This page follows a 91-residue minibinder designed against a helix-turn-helix domain-containing protein from Streptomyces, a member of a fold family best known for binding DNA. All structures here are computed, and each effect is a model's judgement of the predicted interface, with no experiment behind it.

Target sequence: MAIASLSPAGPVDDLVTIDEALAFLDQSGHGVSKTTLNRWIARHHIAVTRRGRKNRVSMSDLLIAQRDEMDRMTAG

Starting design: SRRRIRRLLELALRIFRNLRRRLPPKDYRRDLSFFFRRFGELFRRLRRSAAGAGAFFALARARRFARRFRNPDRAYDYLERVFRSALRRLA

In silico complex, binder last:
């Protein structure tokens, strides 16, 4: 029963809550709605980890998803 | 506060390492530009902090200089060292 303190081949070390992710993006000037973020999580198959009472996702997964979404809108 | 800045910097370093492992290196300059723009709040807090101003200037310089590397691994190694140095300054 591994706990989040084990890093290699285990859990991602940049997990944030959904609210933290929204705040991170908003504070960077590249904010999105919660509805949009949830759509990215589903479309890009981003793993959701429930810890305690809150869902968490990798911030790097979200940033990669955002990059890929921007590429889709501009793809020729 | 210094604790919030430190937490943001630690998160930025973790994100940076994860991106290095997961993204193909051929587009690293574009990817670096994209991802550094997501650290705007970190840079604003560092710039405004007396304890963080040195780290701000080091990271800003490093962001510009990293584009000059021909080898993506060297660029990432360099930037990771600069992030770690910034964390030590805020310890």
């Amino acid at each position: 029963m591994a706990i989040a303190s084990l890093s290699p081949a285990g859990p991602v070390d940049d997990l944030v809550t959904i609210d933290e992710a929204l705040a991170f993006l908003d504070q960077s000037g590249h904010g999105v709605s919660k509805t949009t973020l949830n759509r990215w999580i589903a479309r890009h198959h981003i793993a959701v980890t429930r810890r305690g009472r809150k869902n968490r996702v990798s911030m790097s997964d979200l940033l990669i998803a955002q990059r890929d979404e921007m590429d889709r809108m501009t793809a020729g | 506060s210094r604790r919030r800045i430190r937490r943001l910097l630690e998160l930025a370093l973790r994100i940076f390492r994860n991106l290095r492992r997961r993204l193909p290196p051929k587009d690293y300059r574009r990817d670096l530009s994209f991802f550094f723009r997501r650290f705007g709040e970190l840079f604003r807090r560092l710039r405004r902090s007396a304890a963080g101003a040195g780290a701000f200037f080091a990271l800003a310089r490093a962001r510009r200089f990293a584009r000059r590397f021909r080898n993506p691994d060297r660029a990432y190694d360099y930037l990771e060292r600069v992030f770690r140095s910034a964390l030590r300054r805020l310890a």

The starting design laid its first two helices on the target. From helix 1, Leu11, Ile15 and Leu19 met a greasy strip that included the target's Phe24, Met59 and Ile64, while Asn18 and Arg22 reached the target's acidic residues. From helix 2, Phe34 lay against the target's Leu63, Gln66, Arg67 and Met70, flanked by Asp31, which paired with the target's Arg67, and Arg38, which hydrogen-bonded to its His30 and Gln66.

Each trial was compared with the template, the best design so far. Replacements were carried forward only when the set was predicted to improve on it.

## Trial 1: positions 15, 30 and 41

The sequence containing tyrosine in place of Ile15, serine in place of Arg30 and phenylalanine in place of Glu41 was predicted to bind the target far more loosely. Ile15 had packed on the target's Met59; Tyr15 met Leu63 and Ile64 instead, and the binder shifted. Ser30 lost the salt bridge to the target's Asp71. Phe41 gained contact with Phe24, but Asn18 lost its hydrogen bonds. The larger, more polar Tyr15 may have fitted poorly, though the three changes cannot be separated.

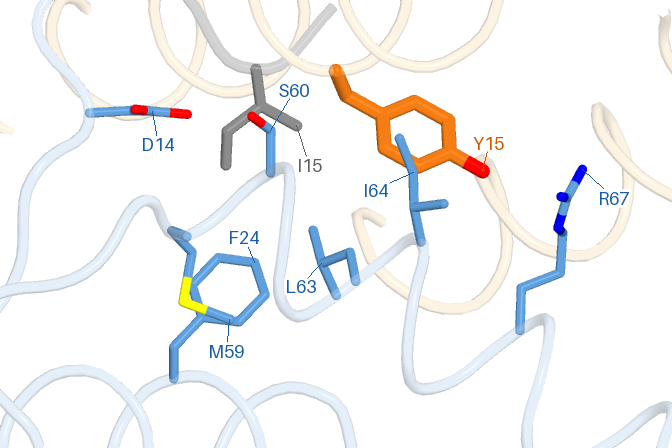
Tyrosine (orange) in place of Ile15 (gray), with target residues (blue) including Phe24, Met59, Leu63 and Ile64. The close-ups each come from a single predicted structure, whose polar contacts are dashed; the description keeps to bonds found in a majority of the models.

## Trial 2: positions 22, 31 and 38

With asparagine in place of Arg22, serine in place of Asp31 and valine in place of Arg38, predicted binding weakened greatly. The template used Arg22 and Asp31 in salt bridges with the target's Asp61 and Arg67, and Arg38 in hydrogen bonds to His30 and Gln66. No reliable placement came out for the variant, so its new contacts cannot be read. Losing three charged side chains at once probably cost it those polar links.

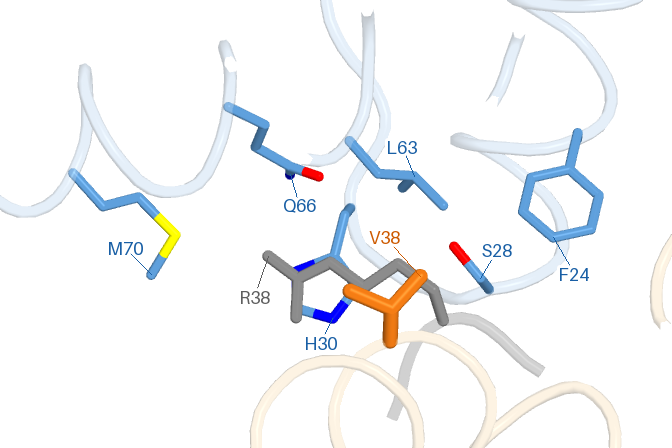
Valine in place of Arg38, near the target's His30, Leu63 and Gln66.

## Trial 3: positions 30, 34 and 41

Judged against the template, the variant with asparagine in place of Arg30, leucine in place of Phe34 and arginine in place of Glu41 had a far looser predicted hold on the target. Phe34 had covered the target's Leu63, Gln66, Arg67 and Met70, Arg30 had paired with Asp71, and Glu41 had rested on Gln27. The variant's position was too uncertain to show what replaced these contacts. Leucine is smaller than phenylalanine and lacks its ring, which may have left that patch less well covered.

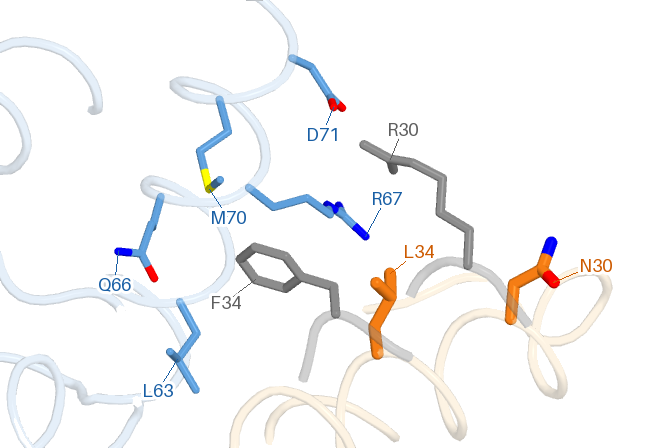
Leucine in place of Phe34 and asparagine in place of Arg30, near the target's Leu63, Arg67, Met70 and Asp71.

## Trial 4: positions 18, 22 and 38

Affinity for the target following arginine in place of Asn18, lysine in place of Arg22 and glutamine in place of Arg38 was predicted to fall sharply relative to the template. Arg18 exchanged hydrogen bonds to the target's Asp13 and Asp14 for packing on Asp14 and Ser60. Lys22 kept both the salt bridge to Asp61 and the contact with Ile64. Gln38 kept only Leu63, losing His30 and Gln66, perhaps because its side chain is shorter and uncharged.

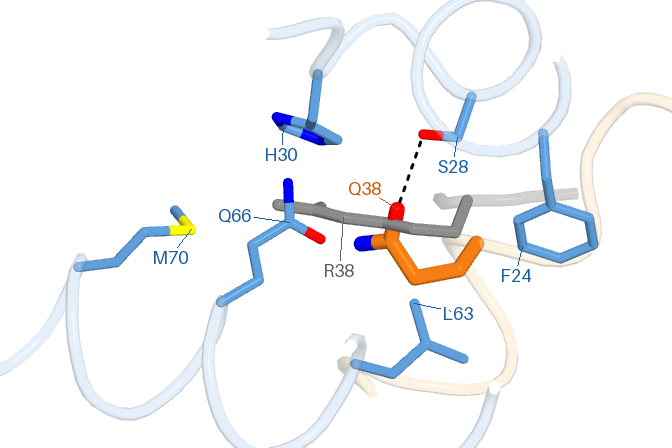
Glutamine in place of Arg38, near the target's His30, Leu63 and Gln66.

## Trial 5: positions 11, 15 and 30

Had alanine in place of Leu11, valine in place of Ile15 and tyrosine in place of Arg30 gone ahead, the template would by prediction have remained much the better binder. Leu11 had packed on the target's Asp14 and Phe24, and Ile15 on Met59. The model gave no dependable placement for the variant. Both helix 1 replacements are smaller, so a thinner greasy contact is a reasonable suspicion, but Tyr30 also removed a charge that had faced Asp71.

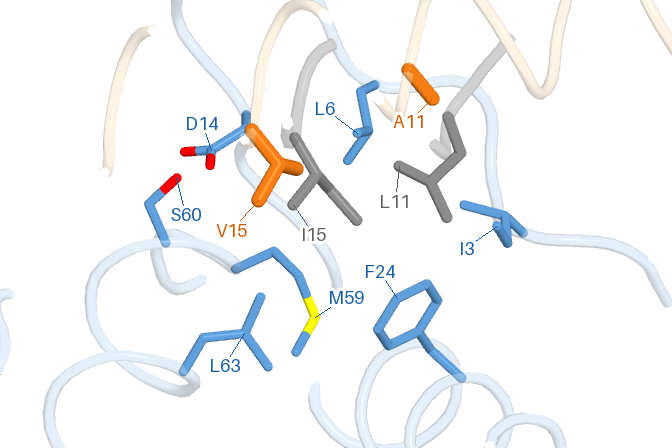
Valine in place of Ile15 and alanine in place of Leu11, near the target's Phe24, Met59 and Leu63.

## Trial 6: positions 11, 37 and 38

The sequence containing isoleucine in place of Leu11, alanine in place of Arg37 and tyrosine in place of Arg38 was predicted to bind the target much more loosely. Arg37 had only grazed the target's Ser28 and His30, whereas Arg38 had hydrogen-bonded to His30 and Gln66. The new contacts could not be resolved. Tyrosine can hydrogen-bond but carries no positive charge, which may have mattered at position 38; the set does not isolate it.

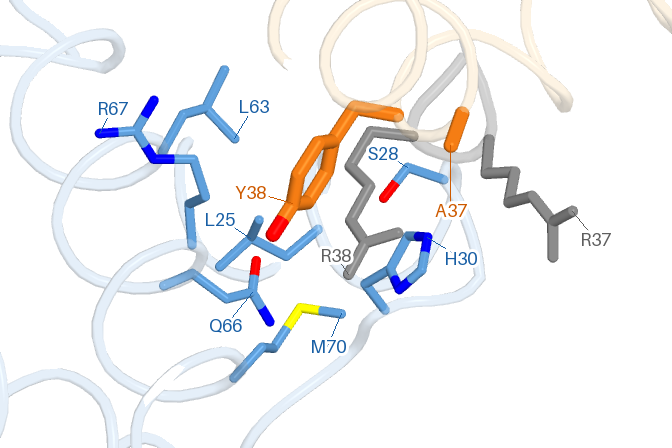
Tyrosine in place of Arg38 and alanine in place of Arg37, near the target's Ser28, His30 and Gln66.

## Trial 7: positions 31 and 46

With serine in place of Asp31 and glutamine in place of Leu46, predicted binding weakened clearly. Asp31 had formed a salt bridge with the target's Arg67; Ser31 managed a hydrogen bond to it. Position 46 had no steady target contact before or after. The likeliest reason is therefore the loss of a negative charge opposite Arg67, although small shifts around Arg38, Glu41 and Arg44 accompanied it.

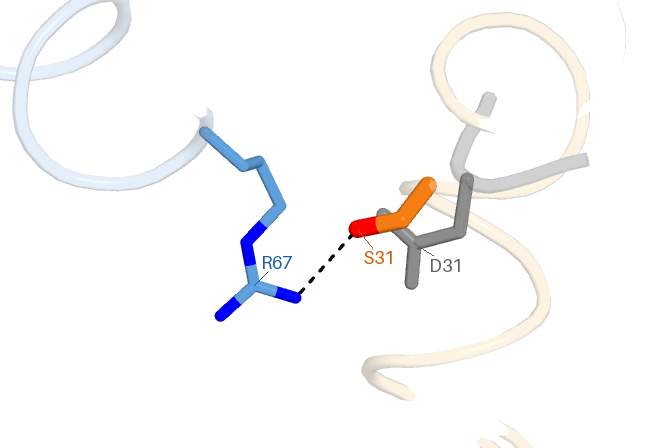
Serine in place of Asp31, beside the target's Arg67.

## Trial 8: positions 14, 18 and 35

Judged against the template, the variant with phenylalanine in place of Arg14, proline in place of Asn18 and tryptophan in place of Phe35 had a far looser predicted hold. Arg14 had lain against the target's Asp13, and Asn18 had hydrogen-bonded to Asp13 and Asp14. Phe35 had no steady contact. The variant's placement was unreliable. Proline tends to disrupt a helix from within, so Pro18 may have disturbed helix 1 itself.

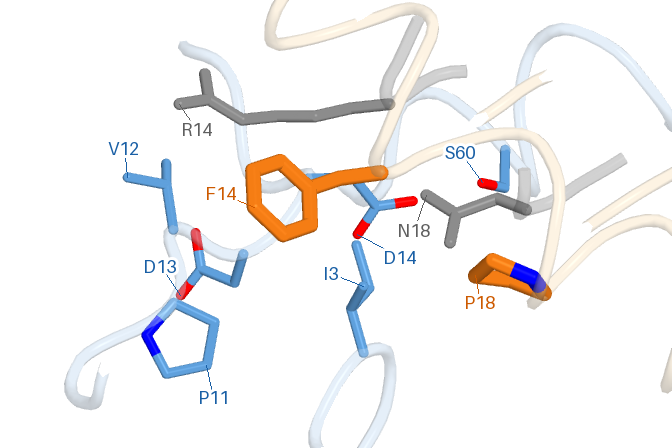
Phenylalanine in place of Arg14 and proline in place of Asn18, near the target's Val12, Asp13 and Asp14.

## Trial 9: positions 37, 42 and 86

Affinity for the target following glutamine in place of Arg37, valine in place of Leu42 and glutamate in place of Ala86 was predicted to increase clearly over the template. Val42 packed on the target's Phe24, Gln27 and Ser28, where Leu42 had made no steady contact. Gln37 still only grazed Ser28 and His30, and Glu86 touched nothing on the target. The new greasy contact at Val42 is a plausible contributor, not an isolated cause. All three replacements entered the template.

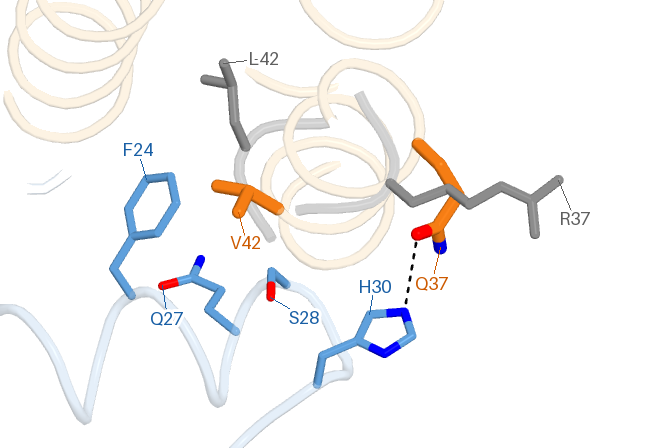
Valine in place of Leu42 and glutamine in place of Arg37, near the target's Phe24, Gln27 and Ser28, with the old binder laid onto the new pose.

## Trial 10: positions 14, 19 and 34

Had lysine in place of Arg14, arginine in place of Leu19 and tyrosine in place of Phe34 gone ahead, the template would have been predicted to stay far the better binder. Arg14 had held the target's Asp13, Leu19 had packed on Ser60 and Ile64, and Phe34 on Gln66, Arg67 and Met70. All three positions lost steady contact as the binder settled elsewhere. A charged Arg19 suits a greasy neighbor such as Ile64 poorly, which may have contributed.

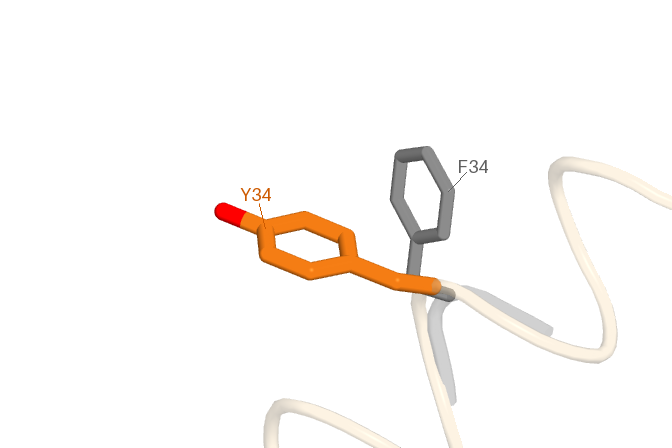
Tyrosine in place of Phe34, with the old binder laid onto the new pose and no target residue close enough to be drawn.

## Trial 11: positions 18 and 37

The sequence containing arginine in place of Asn18 and leucine in place of Gln37 was predicted to bind the target more tightly, by a clear margin. Asn18 had hydrogen-bonded to the target's Asp13 and Asp14; Arg18 instead formed a salt bridge with Asp61, hydrogen-bonded to Ser58 and Ser60, and packed on Val12. Leu37 made no steady contact. Arginine's length and charge probably helped, though the same residue had appeared in the losing set of trial 4. Both replacements joined the template.

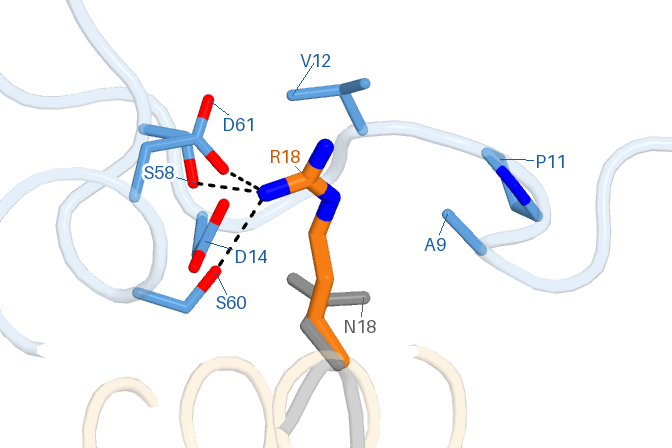
Arginine in place of Asn18, near the target's Val12, Ser58, Ser60 and Asp61.

## Trial 12: positions 22, 34 and 41

With lysine in place of Arg22, leucine in place of Phe34 and aspartate in place of Glu41, predicted binding weakened greatly. Phe34 had covered the target's Gln66, Arg67 and Met70, Arg22 had paired with Asp61, and Glu41 had packed on Ser28. No trustworthy placement emerged. As in trial 3, the loss of an aromatic ring at position 34 is a possible cause, again mixed with other changes.

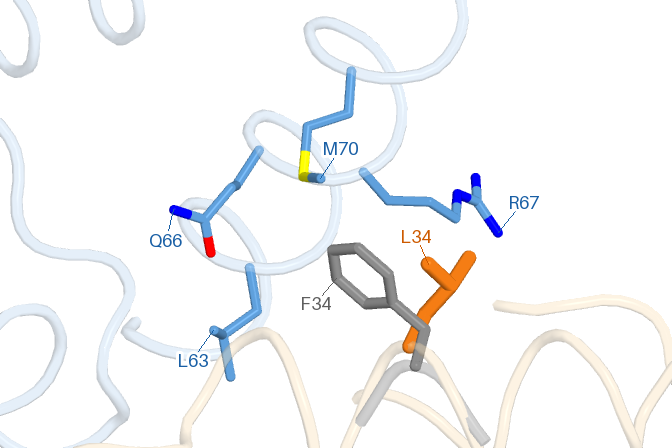
Leucine in place of Phe34, near the target's Leu63, Gln66, Arg67 and Met70, with the variant laid onto the earlier pose.

## Trial 13: positions 22 and 84

Judged against the template, the variant with lysine in place of Arg22 and glutamate in place of Arg84 had a predicted hold that was neither firmer nor looser, so neither replacement was kept. Lys22 preserved the salt bridge with the target's Asp61 and the packing on Ile64, presumably because it carries the same positive charge. Position 84 had no steady target contact either way.

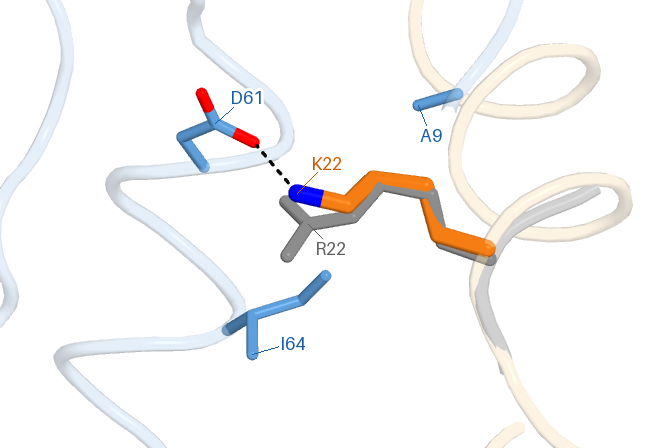
Lysine in place of Arg22, near the target's Ala9, Asp61 and Ile64.

## Trial 14: positions 4, 11 and 38

Affinity for the target following lysine in place of Arg4, phenylalanine in place of Leu11 and lysine in place of Arg38 was predicted to decrease clearly from the template. Phe11 actually touched more of the target, adding Asp14 and Met59 to Val16 and Phe24. Lys38 kept its hydrogen bonds to His30 and Gln66. Arg21, however, lost its hold on Ala9. The contacts alone do not settle which change did the harm.

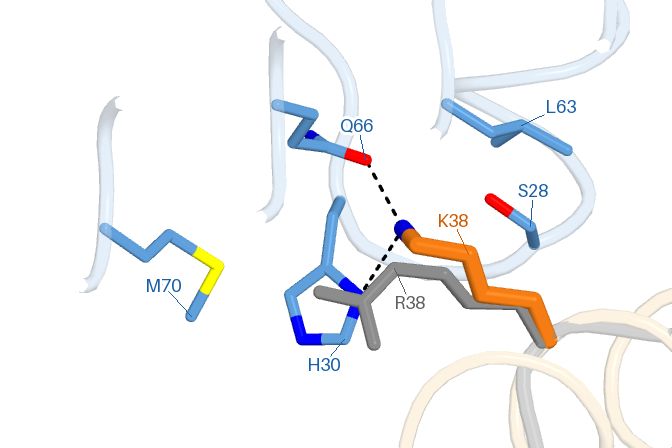
Lysine in place of Arg38, near the target's Ser28, His30, Leu63 and Gln66.

## Trial 15: positions 22 and 31

Had lysine in place of Arg22 and serine in place of Asp31 gone ahead, the template would by prediction have remained much the better binder. Asp31 had paired with the target's Arg67, and Arg22 with Asp61. The variant had no dependable placement. Since Lys22 had been tolerated in trial 13, suspicion falls on Ser31, which lacks the negative charge that faced Arg67.

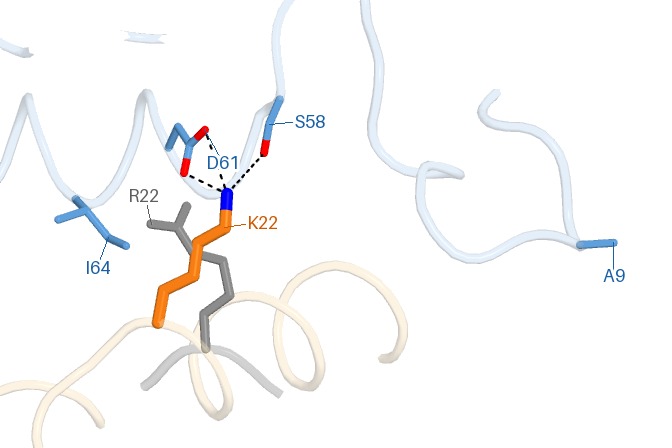
Lysine in place of Arg22, near the target's Ser58, Asp61 and Ile64.

## Trial 16: positions 21, 31 and 87

The sequence containing glutamate in place of Arg21, serine in place of Asp31 and isoleucine in place of Leu87 was predicted to bind the target far more loosely. Arg21 had hydrogen-bonded to the backbone of the target's Ala9 and Pro11; Glu21 only brushed Pro8 and Ala9. Ser31 lost Arg67 altogether, and position 87 had no steady contact before or after. Reversing the charge at 21 and removing one at 31 probably both hurt, in unknown proportion.

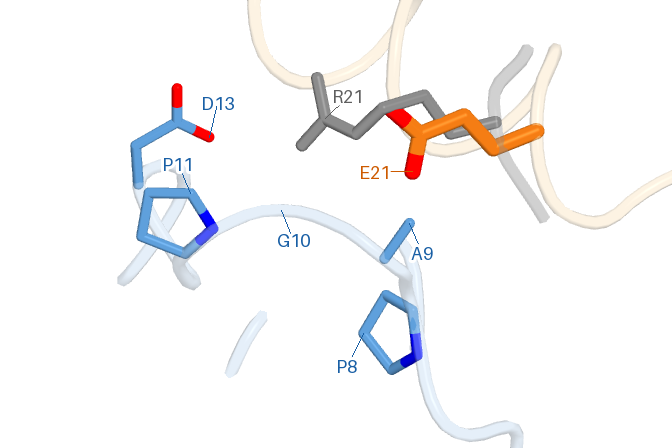
Glutamate in place of Arg21, near the target's Ala9, Gly10, Pro11 and Asp13.

## Trial 17: positions 15 and 34

With leucine in place of Ile15 and tyrosine in place of Phe34, predicted binding weakened greatly. Ile15 had packed on the target's Phe24, Met59 and Ser60, and Phe34 on Gln66, Arg67 and Met70. The variant's placement was unreliable. Both changes are modest, but tyrosine's added hydroxyl may sit badly where phenylalanine had lain.

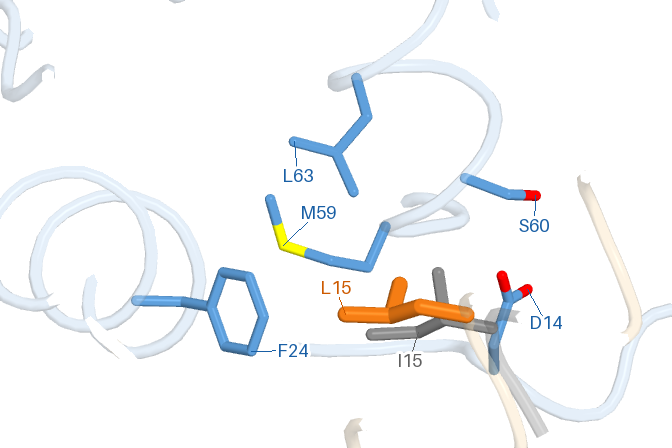
Leucine in place of Ile15, near the target's Phe24, Met59 and Ser60, with the variant laid onto the earlier pose.

## Where the design ended

The template from trial 11 remained the best design, predicted to bind far better than the start. It differs by Arg18, Leu37, Val42 and Glu86.

Final design: SRRRIRRLLELALRIFRRLRRRLPPKDYRRDLSFFFLRFGEVFRRLRRSAAGAGAFFALARARRFARRFRNPDRAYDYLERVFRSELRRLA

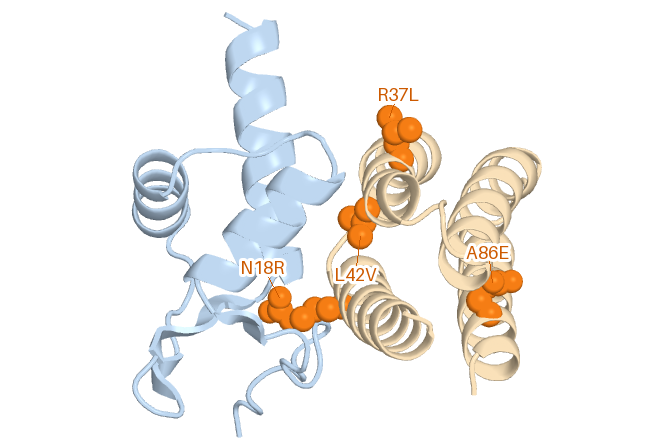
The whole final complex, with the target pale blue, the binder pale orange and the side chains that differ from the start shown as orange spheres.

## What this target wants from a binder

The predictions favor a greasy ridge on helix 1, with Leu11, Ile15 and Leu19 facing the target's Phe24, Met59 and Ile64. Every alternative tried there lost, though always alongside other changes. Helix 2 adds Phe34 over Gln66, Arg67 and Met70; leucine and tyrosine both fared badly in mixed sets. A small greasy residue at 42 looks useful beside Phe24.

Around that core, charge should complement the target. Positive side chains suit positions 18 and 22, near Asp61, and at 22 lysine seems as good as arginine. Arg21 appears to suit the loop at Ala9 and Pro11. A negative charge at 31, opposite Arg67, has the most consistent support: serine was in a losing set all four times. Arg38 is best left alone, since valine, glutamine, tyrosine and lysine all appeared in losing sets.

The predictions advise against proline within helix 1, charge at position 19, and loss or reversal of charges that already face an opposite one. Because most replacements were tested together, these remain leanings rather than rules.